Client: The target is adenylate kinase from Microvirgula.

Target sequence: MNRLDASVVAVNCEASLALVEVELDNGTRLTAMMAGGAGAFVPGARVTAGFKSAEVSLAKGALGRISLRNRLVATIDSLDLGRLMARVTLDCDGHKIVSLITARAASDLELAPGDAVTALIKANELSLWIEAGDGPC

Starting binder: SNALAEEFLRQFKEKYGIELPPEFERRAMRLVKQYFGGKITLDEVNRKLRELAKRFREEAPEEKQDLYLFLGVMLPDDLVHFVMELNQ

Here is the predicted structure of the unmutated complex.
Amino acid sequence: MNRLDASVVAVNCEASLALVEVELDNGTRLTAMMAGGAGAFVPGARVTAGFKSAEVSLAKGALGRISLRNRLVATIDSLDLGRLMARVTLDCDGHKIVSLITARAASDLELAPGDAVTALIKANELSLWIEAGDGPC
Amino acid sequence: SNALAEEFLRQFKEKYGIELPPEFERRAMRLVKQYFGGKITLDEVNRKLRELAKRFREEAPEEKQDLYLFLGVMLPDDLVHFVMELNQ
């Protein structure tokens, strides 16, 4: 699982649903959507933001209008191309991010080391962890 | 600790509907048991799982090389998730 250190900046709860906004050390804002368990997330709390390699989409070039909330500017460090799958290792502000995509997607985008890409993660595929505490939700 | 390692790999195989090659599974189980037994850290077990998958892929027939590429990514990913869920 990819893991980034962050701080909680906002929490919006409705019943058992929550949107938790966090900020990375470089100022990048990420959003996690969760059902239940949001109570420990208060502004200023230190968290780990986690997301699976298979949930990292890649875009090359200008982004149109898209619903994906989490967007990380990255450079491709390496590409390990299989017959069906490709493991793409990215550098995101000195942090290693791994994306697992299809080999066809890697070929169609003409991915290569040194390419600038955007890593895209849906809010519902971003997980947050902190030390346990009582939850407002 | 042996029970947690066995449960993790059982859940992993069920989640993807796959069987692991027997020699790979035995070595991966040994590594995951070392983690839950407190002998190595989470970062260490995941590094060793990636290295294990890489070694098996290098010697695998071509039709199994993508399986080991998948295992080298997804085993470490899912182990972190399993551990983090236990700590909630």
């Amino acid at each position: 699982m990819n893991r980034l250190d962050a701080s909680v900046v906002a929490v919006n709860c409705e019943a058992s649903l929550a949107l938790v906004e966090v900020e990375l050390d470089n100022g990048t804002r990420l959003t996690a959507m969760m059902a239940g368990g949001a109570g420990a997330f208060v502004p200023g709390a230190r968290v780990t933001a986690g997301f699976k390699s298979a949930e990292v989409s890649l875009a090359k070039g200008a982004l149109g209008r898209i619903s994906l909330r989490n967007r990380l500017v990255a450079t491709i460090d390496s590409l390990d191309l299989g017959r069906l799958m490709a493991r793409v290792t990215l550098d995101c502000d000195g942090h290693k991010i791994v994306s697992l995509i299809t080999a066809r997607a890697a070929s169609d985008l003409e991915l290569a080391p040194g390419d600038a890409v955007t890593a895209l993660i849906k809010a519902n595929e971003l997980s947050l962890w902190i030390e346990a505490g009582d939850g407002p939700c | 600790s042996n029970a947690l390692a066995e449960e993790f790999l059982r859940q992993f195989k069920e989640k993807y509907g796959i069987e692991l090659p027997p020699e790979f599974e035995r070595r991966a189980m040994r590594l995951v048991k070392q983690y839950f037994g407190g002998k190595i850290t989470l970062d260490e077990v995941n590094r060793k799982l990636r290295e294990l998958a890489k070694r098996f892929r290098e010697e695998a027939p071509e039709e199994k090389q993508d399986l080991y590429l998948f295992l080298g990514v997804m085993l470490p990913d899912d182990l972190v998730h399993f551990v983090m869920e236990l700590n909630q």

All structures and binding outcomes discussed here are computed predictions rather than measurements.

In what direction, if any, would M84V/E85W move predicted binding?

Consultant: Downward. Both positions lie in the binder's helix 4. Valine keeps the methionine's contact with target W129, while the new tryptophan finds no steady partner where glutamate grazes that same ring. These small contact changes leave the cause unclear. The starting binder remains the parent sequence, against which the next candidate is compared.

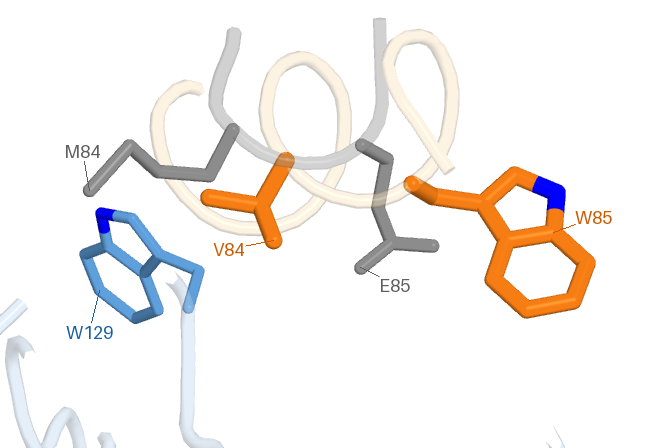
M84V/E85W beside target W129, with old side chains in gray, new ones in orange and target residues in blue. Dashes in these pictures mark polar contacts in a single prediction; the description keeps to bonds found in a majority of the models.

Client: Is the modelled effect of E62L/V73S on affinity positive, negative, or null?

Consultant: Strongly negative. In the parent sequence's helix 4, E62 forms a salt bridge with target R83, and V73 rests against target R87 and L100. The candidate cannot be placed reliably on the target. A small, polar serine may suit that leucine poorly, but either mutation could be responsible.

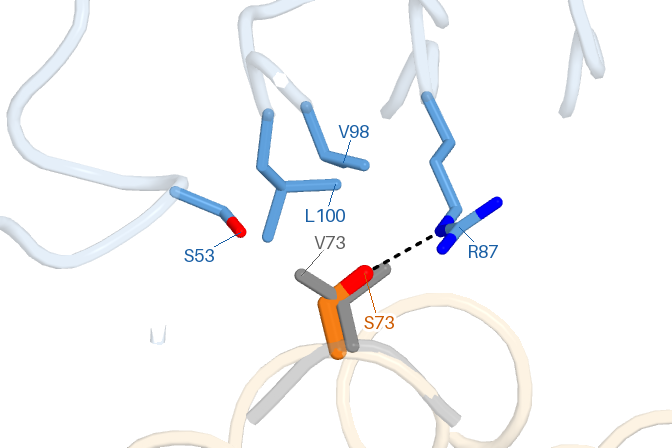
V73S with target S53, R87, V98 and L100.

Client: Would dropping E62P/V80T from the panel mean missing a better predicted binder?

Consultant: Yes, keep it; it is expected to bind better and becomes the parent sequence. Binder position 62 trades its salt bridge with target R83 for a hydrogen bond through its own backbone. Further along helix 4, threonine touches target M1 and R3, as the similarly shaped valine does. Proline may steady the start of the helix, though its contribution is not isolated.

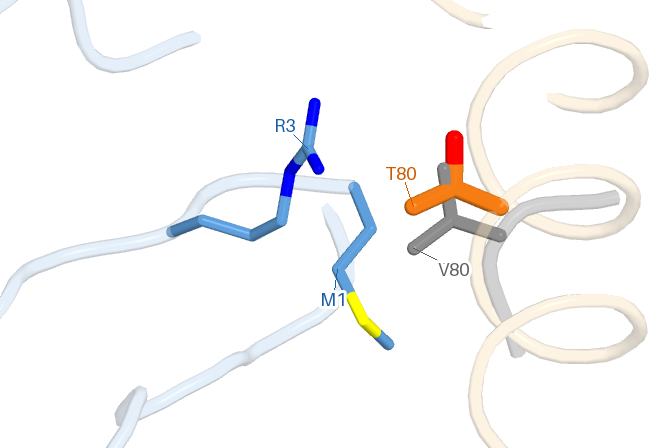
V80T with target M1 and R3.

Client: Suppose D43N/E85I were present. Would this be a poorer binder in the predictions?

Consultant: Yes, a poorer one. D43, in the binder's helix 3, forms a salt bridge with target R3, whereas neutral asparagine only brushes target R3 and D134. Binder E85 hydrogen-bonds to target W129 in the current parent sequence, which isoleucine's side chain cannot do. Binder T80 also loses target R3. The missing polar interactions plausibly explain the decline.

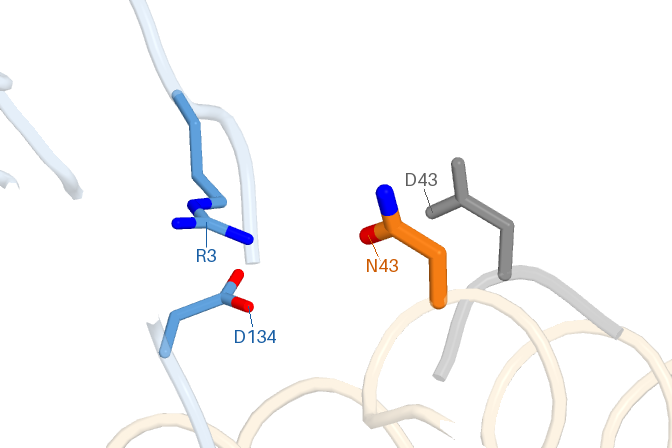
D43N with target R3 and D134.

Client: Which way, if any, would L42A/E85S move computed binding?

Consultant: Sharply downward. Alanine in the binder's helix 3 gives up leucine's faint contact with target R3, and serine only skims target W129, without glutamate's hydrogen bond. Those losses seem too modest to explain so large a drop.

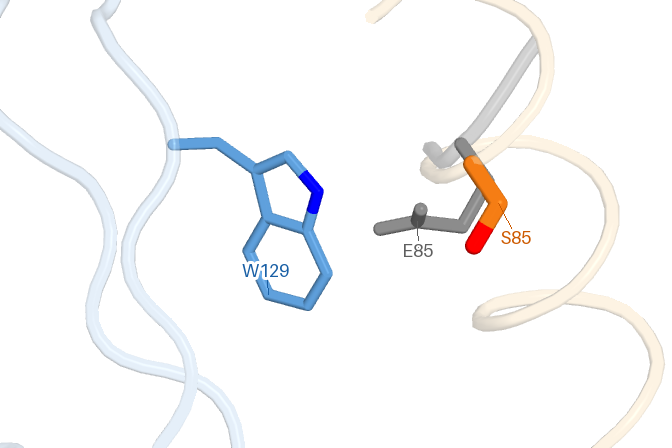
E85S beside target W129.

Client: Is the expected effect of M84E/E85N on affinity positive, negative, or null?

Consultant: Negative, by a wide margin. Binder M84 lies against target T48 and W129, but glutamate keeps only the latter. Asparagine loses the hydrogen bond to that tryptophan, binder H81 loses contact with it too, and binder T80 parts from target R3. A charge may be a poor substitute for methionine beside an aromatic ring.

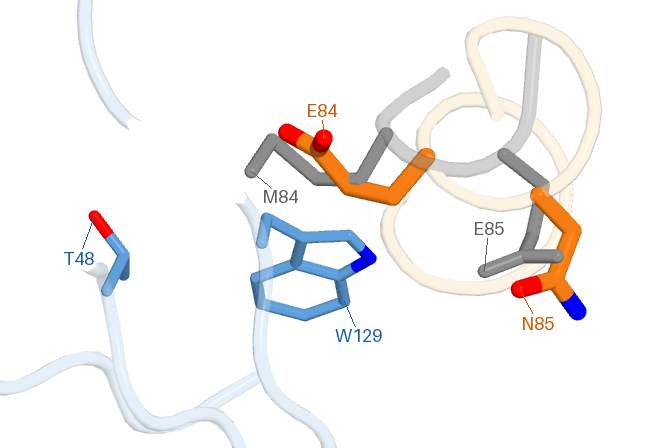
M84E/E85N with target T48 and W129.

Client: If I leave out N46E/L69M, do I miss a better predicted binder?

Consultant: Yes, keep it; modelled binding improves, making this the parent sequence. In the binder's helix 3, N46 has no steady partner, while glutamate forms a salt bridge with target R3 and a hydrogen bond to the backbone of target M1. In helix 4, L69 only skims the surface, whereas flexible methionine settles against target D80, M85, A86 and L100.

Together these gains apparently outweigh the losses: binder T80 leaves target R3, and binder H81 and E85 lose their interactions with target W129.

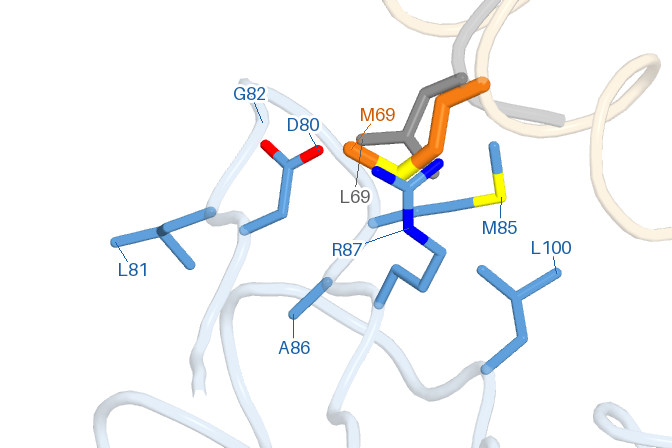
L69M with target D80, L81, G82, M85, A86, R87 and L100.

Client: With L42Y/E63K present, would predicted binding be poorer?

Consultant: Yes, much poorer. Tyrosine lies against target R3 and P136, where leucine only grazes the arginine, and binder Y35 and V83 gain target C137 and P136, respectively. Lysine in helix 4 loses glutamate's light contact with target R83. Repulsion from that arginine is possible, but the contacts give no clear explanation. Added contacts alone do not ensure improvement.

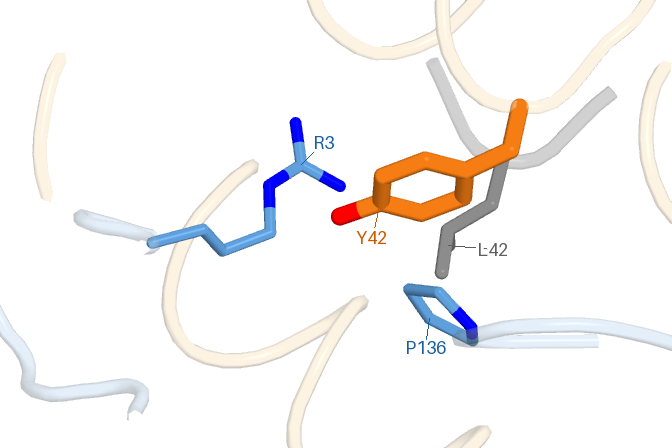
L42Y with target R3 and P136.

Client: In what direction, if any, would F8V/Y35L shift modelled binding?

Consultant: Upward, so this candidate becomes the parent sequence. The positions lie in binder helices 1 and 2, and neither touches the target steadily before or after. Elsewhere, binder H81 regains its contact with target W129, and binder E85 its hydrogen bond to that ring. The smaller side chains may let the helices settle differently, an indirect effect that the contacts cannot confirm.

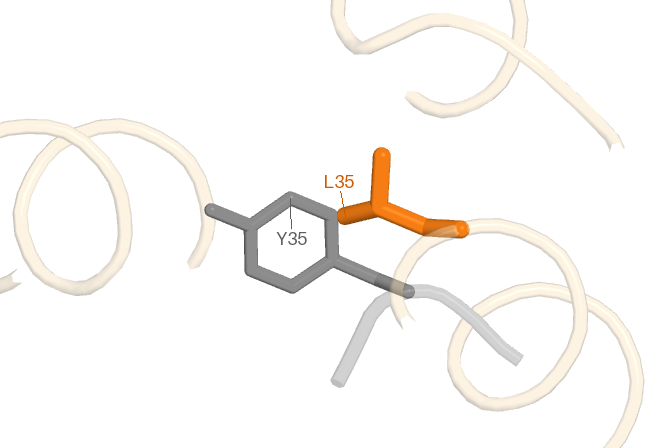
Y35L, with no target residue near enough to be drawn.

Client: Is the predicted effect of R57K/D77Y on affinity positive, negative, or null?

Consultant: Heavily negative. R57, in binder helix 3, pairs with target D80. D77, in helix 4, touches target M1 and K52 and hydrogen-bonds to the backbone of target M1 and S53, as well as the serine's side chain. No trustworthy bound arrangement emerges for the candidate. Lysine retains the positive charge, so I suspect the bulky tyrosine more.

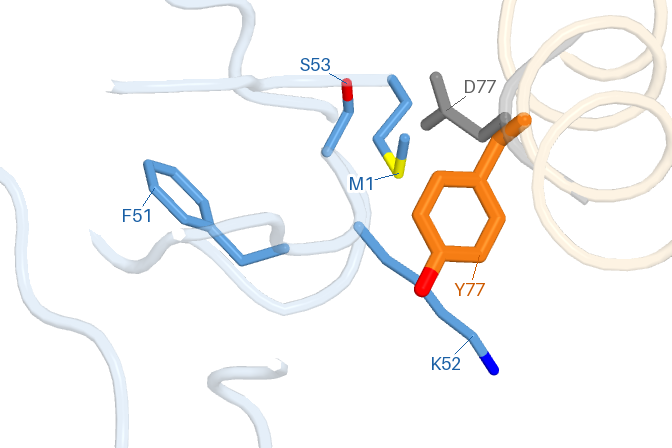
D77Y with target M1, F51, K52 and S53.

Client: Would skipping D43E/D77P mean missing a better predicted binder?

Consultant: No, drop it; computed binding declines steeply, and its placement on the target is uncertain. Glutamate keeps the charge that binder D43 offers target R3. Proline, however, removes the hydrogen-bonding side chain of binder D77 and may kink helix 4. Both candidates that replace this aspartate fare badly, suggesting it matters, although neither changes it alone.

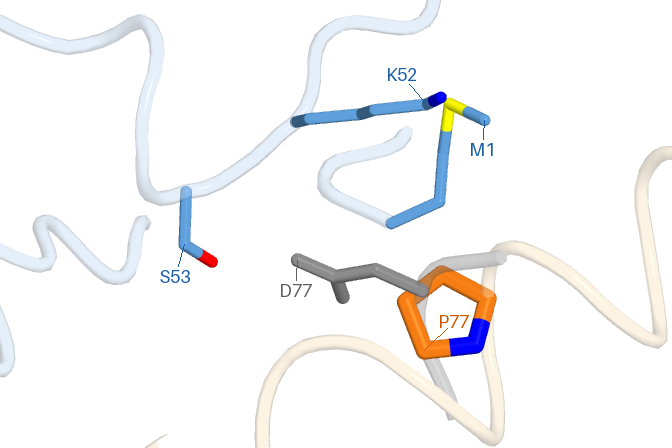
D77P with target M1, K52 and S53.

Client: Suppose the binder carried D66W/V73Y. Would you expect it to bind more poorly?

Consultant: Yes, far more poorly in the predictions. D66, in binder helix 4, nestles against a target loop and hydrogen-bonds to the backbone of target R83, L84 and M85. Tryptophan loses those bonds and touches only target L84. Tyrosine keeps valine's contact with target R87 but loses target L100, as does binder M69. Both rings may be too large for their sites.

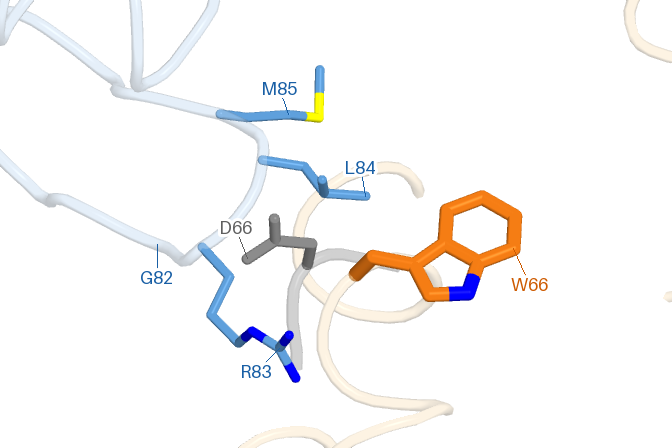
D66W with target G82, R83, L84 and M85.

Client: Where, if anywhere, would D66L/M69D take predicted binding?

Consultant: A long way down. Leucine touches target L84 but cannot make aspartate's hydrogen bonds to the backbone. At binder position 69, aspartate holds none of methionine's contacts and may be repelled by target D80. The losses spread: binder R57, V73 and M74 part from target D80, R87 and L100, respectively.

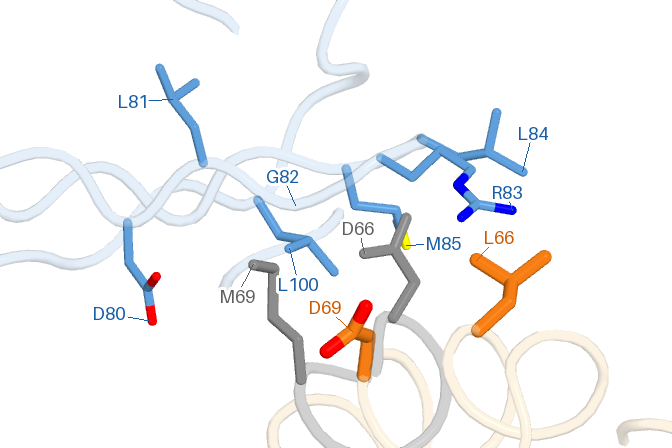
D66L/M69D with target D80, L81, G82, R83, L84, M85 and L100.

Client: Is the computed effect of E46Q/M69Q on affinity positive, negative, or null?

Consultant: Negative. Binder Q46 hydrogen-bonds to target R3 but lacks glutamate's salt bridge and its bond to target M1. Binder Q69 bonds to the backbone of target D80 and touches target M85, yet gives up target A86, R87 and L100. Binder D66 also loses part of its hold on the target backbone. Similar size seems not to replace charge at one site or nonpolar character at the other.

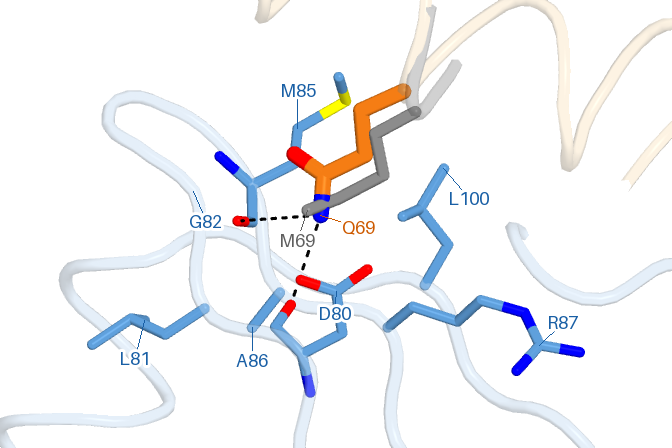
M69Q with target D80, L81, G82, M85, A86, R87 and L100.

Client: If P62K/E63I comes off the panel, do I lose a better predicted binder?

Consultant: No, drop it; expected binding falls greatly, with no dependable model of the complex. Binder P62 and E63 only brush target R83, so lost contacts explain little. The mutations might unsettle the start of helix 4, or make it too positive beside that arginine.

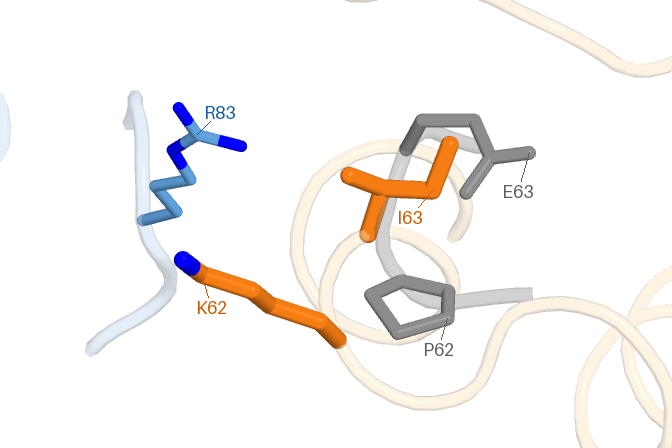
P62K/E63I beside target R83.

Client: Suppose E46P/M69F were present. Would modelled binding be poorer?

Consultant: Yes, poorer. Proline loses glutamate's bonds to target M1 and R3 and may strain binder helix 3. Phenylalanine keeps methionine's partners and adds target G82. Binder D66 meanwhile loses that glycine and its bonds to the backbone of target R83 and L84, perhaps through crowding. New contacts, including a salt bridge from binder D66 to target R83, apparently fail to compensate.

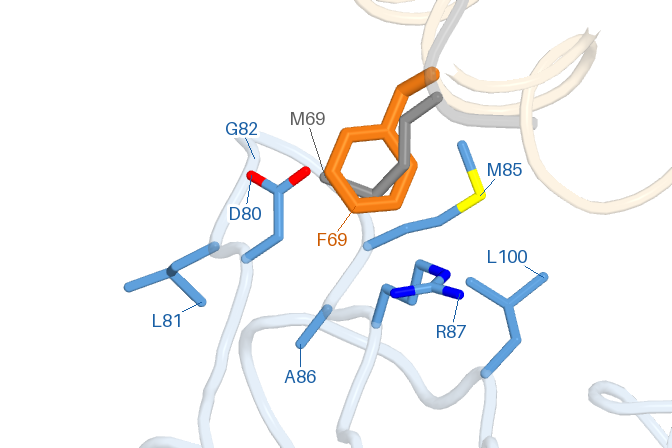
M69F with target D80, L81, G82, M85, A86, R87 and L100.

Client: In what direction, if any, would M69R/M84F move expected binding?

Consultant: Downward. Arginine gains a salt bridge with target D80 and still meets target M85, but lacks methionine's contacts with target A86, R87 and L100. Phenylalanine keeps target W129 and adds target R3. The new charge pair may not repay the lost nonpolar contact, though phenylalanine could share the blame.

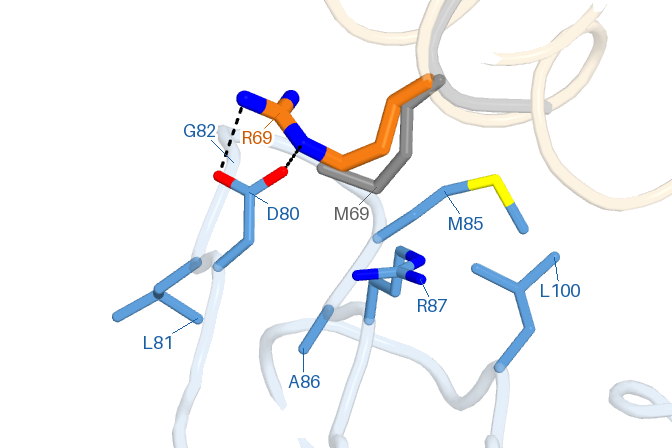
M69R with target D80, L81, G82, M85, A86, R87 and L100.

Client: Is the predicted effect of M74L/M84F on affinity positive, negative, or null?

Consultant: Negative. M74, in binder helix 4, spans target A54 and L100, while the shorter leucine reaches only the latter. Phenylalanine again touches target R3 as well as W129. Lost reach is a plausible cause, but both candidates containing M84F decline, so the ring may carry its own cost.

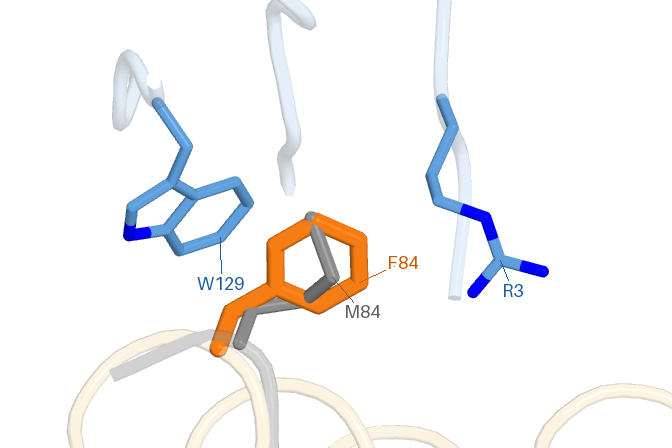
M84F with target R3 and W129.

Client: Which design comes out best overall?

Consultant: The one carrying F8V/Y35L/N46E/E62P/L69M/V80T. It is predicted to bind far better than the starting binder, and its interface is modelled with confidence.

Final sequence: SNALAEEVLRQFKEKYGIELPPEFERRAMRLVKQLFGGKITLDEVERKLRELAKRFREEAPPEKQDLYMFLGVMLPDDLTHFVMELNQ

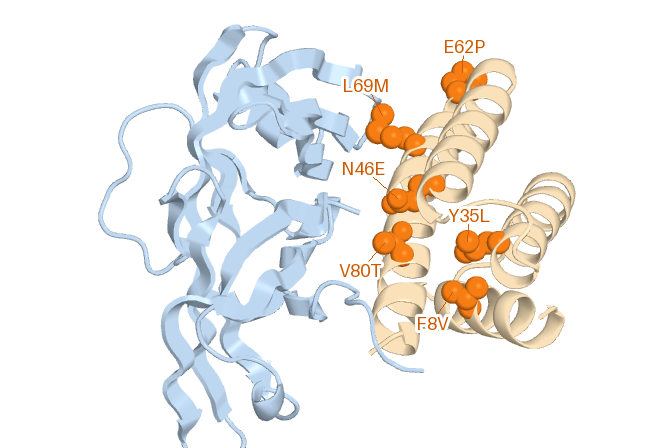
The whole final complex, with the target pale blue, the binder pale orange and side chains that differ from the start as orange spheres.

Client: What does this target want from a binder?

Consultant: The predictions favor an interface built on binder helix 4, though paired mutations make each single-position preference an inference. They favor aspartates at binder positions 66 and 77, where short, charged side chains accept hydrogen bonds from the target backbone. Between them, nonpolar M69, F70, V73 and M74 cover the patch around target M85 and L100. Further along, binder T80 meets target M1 and R3, while binder H81, M84, E85 and Q88 gather around target W129.

They also favor complementary charges: binder D43 and E46 facing target R3, binder R57 facing target D80, and binder D78 facing target K52. Proline at binder position 62 and the smaller V8 and L35 accompany gains despite little or no final contact with the target.

The predictions argue against replacing either helix 4 aspartate at 66 or 77, putting polar or bulky residues at binder positions 69 and 73, placing proline mid-helix, neutralizing the acids facing target R3, or disturbing binder M84 and E85.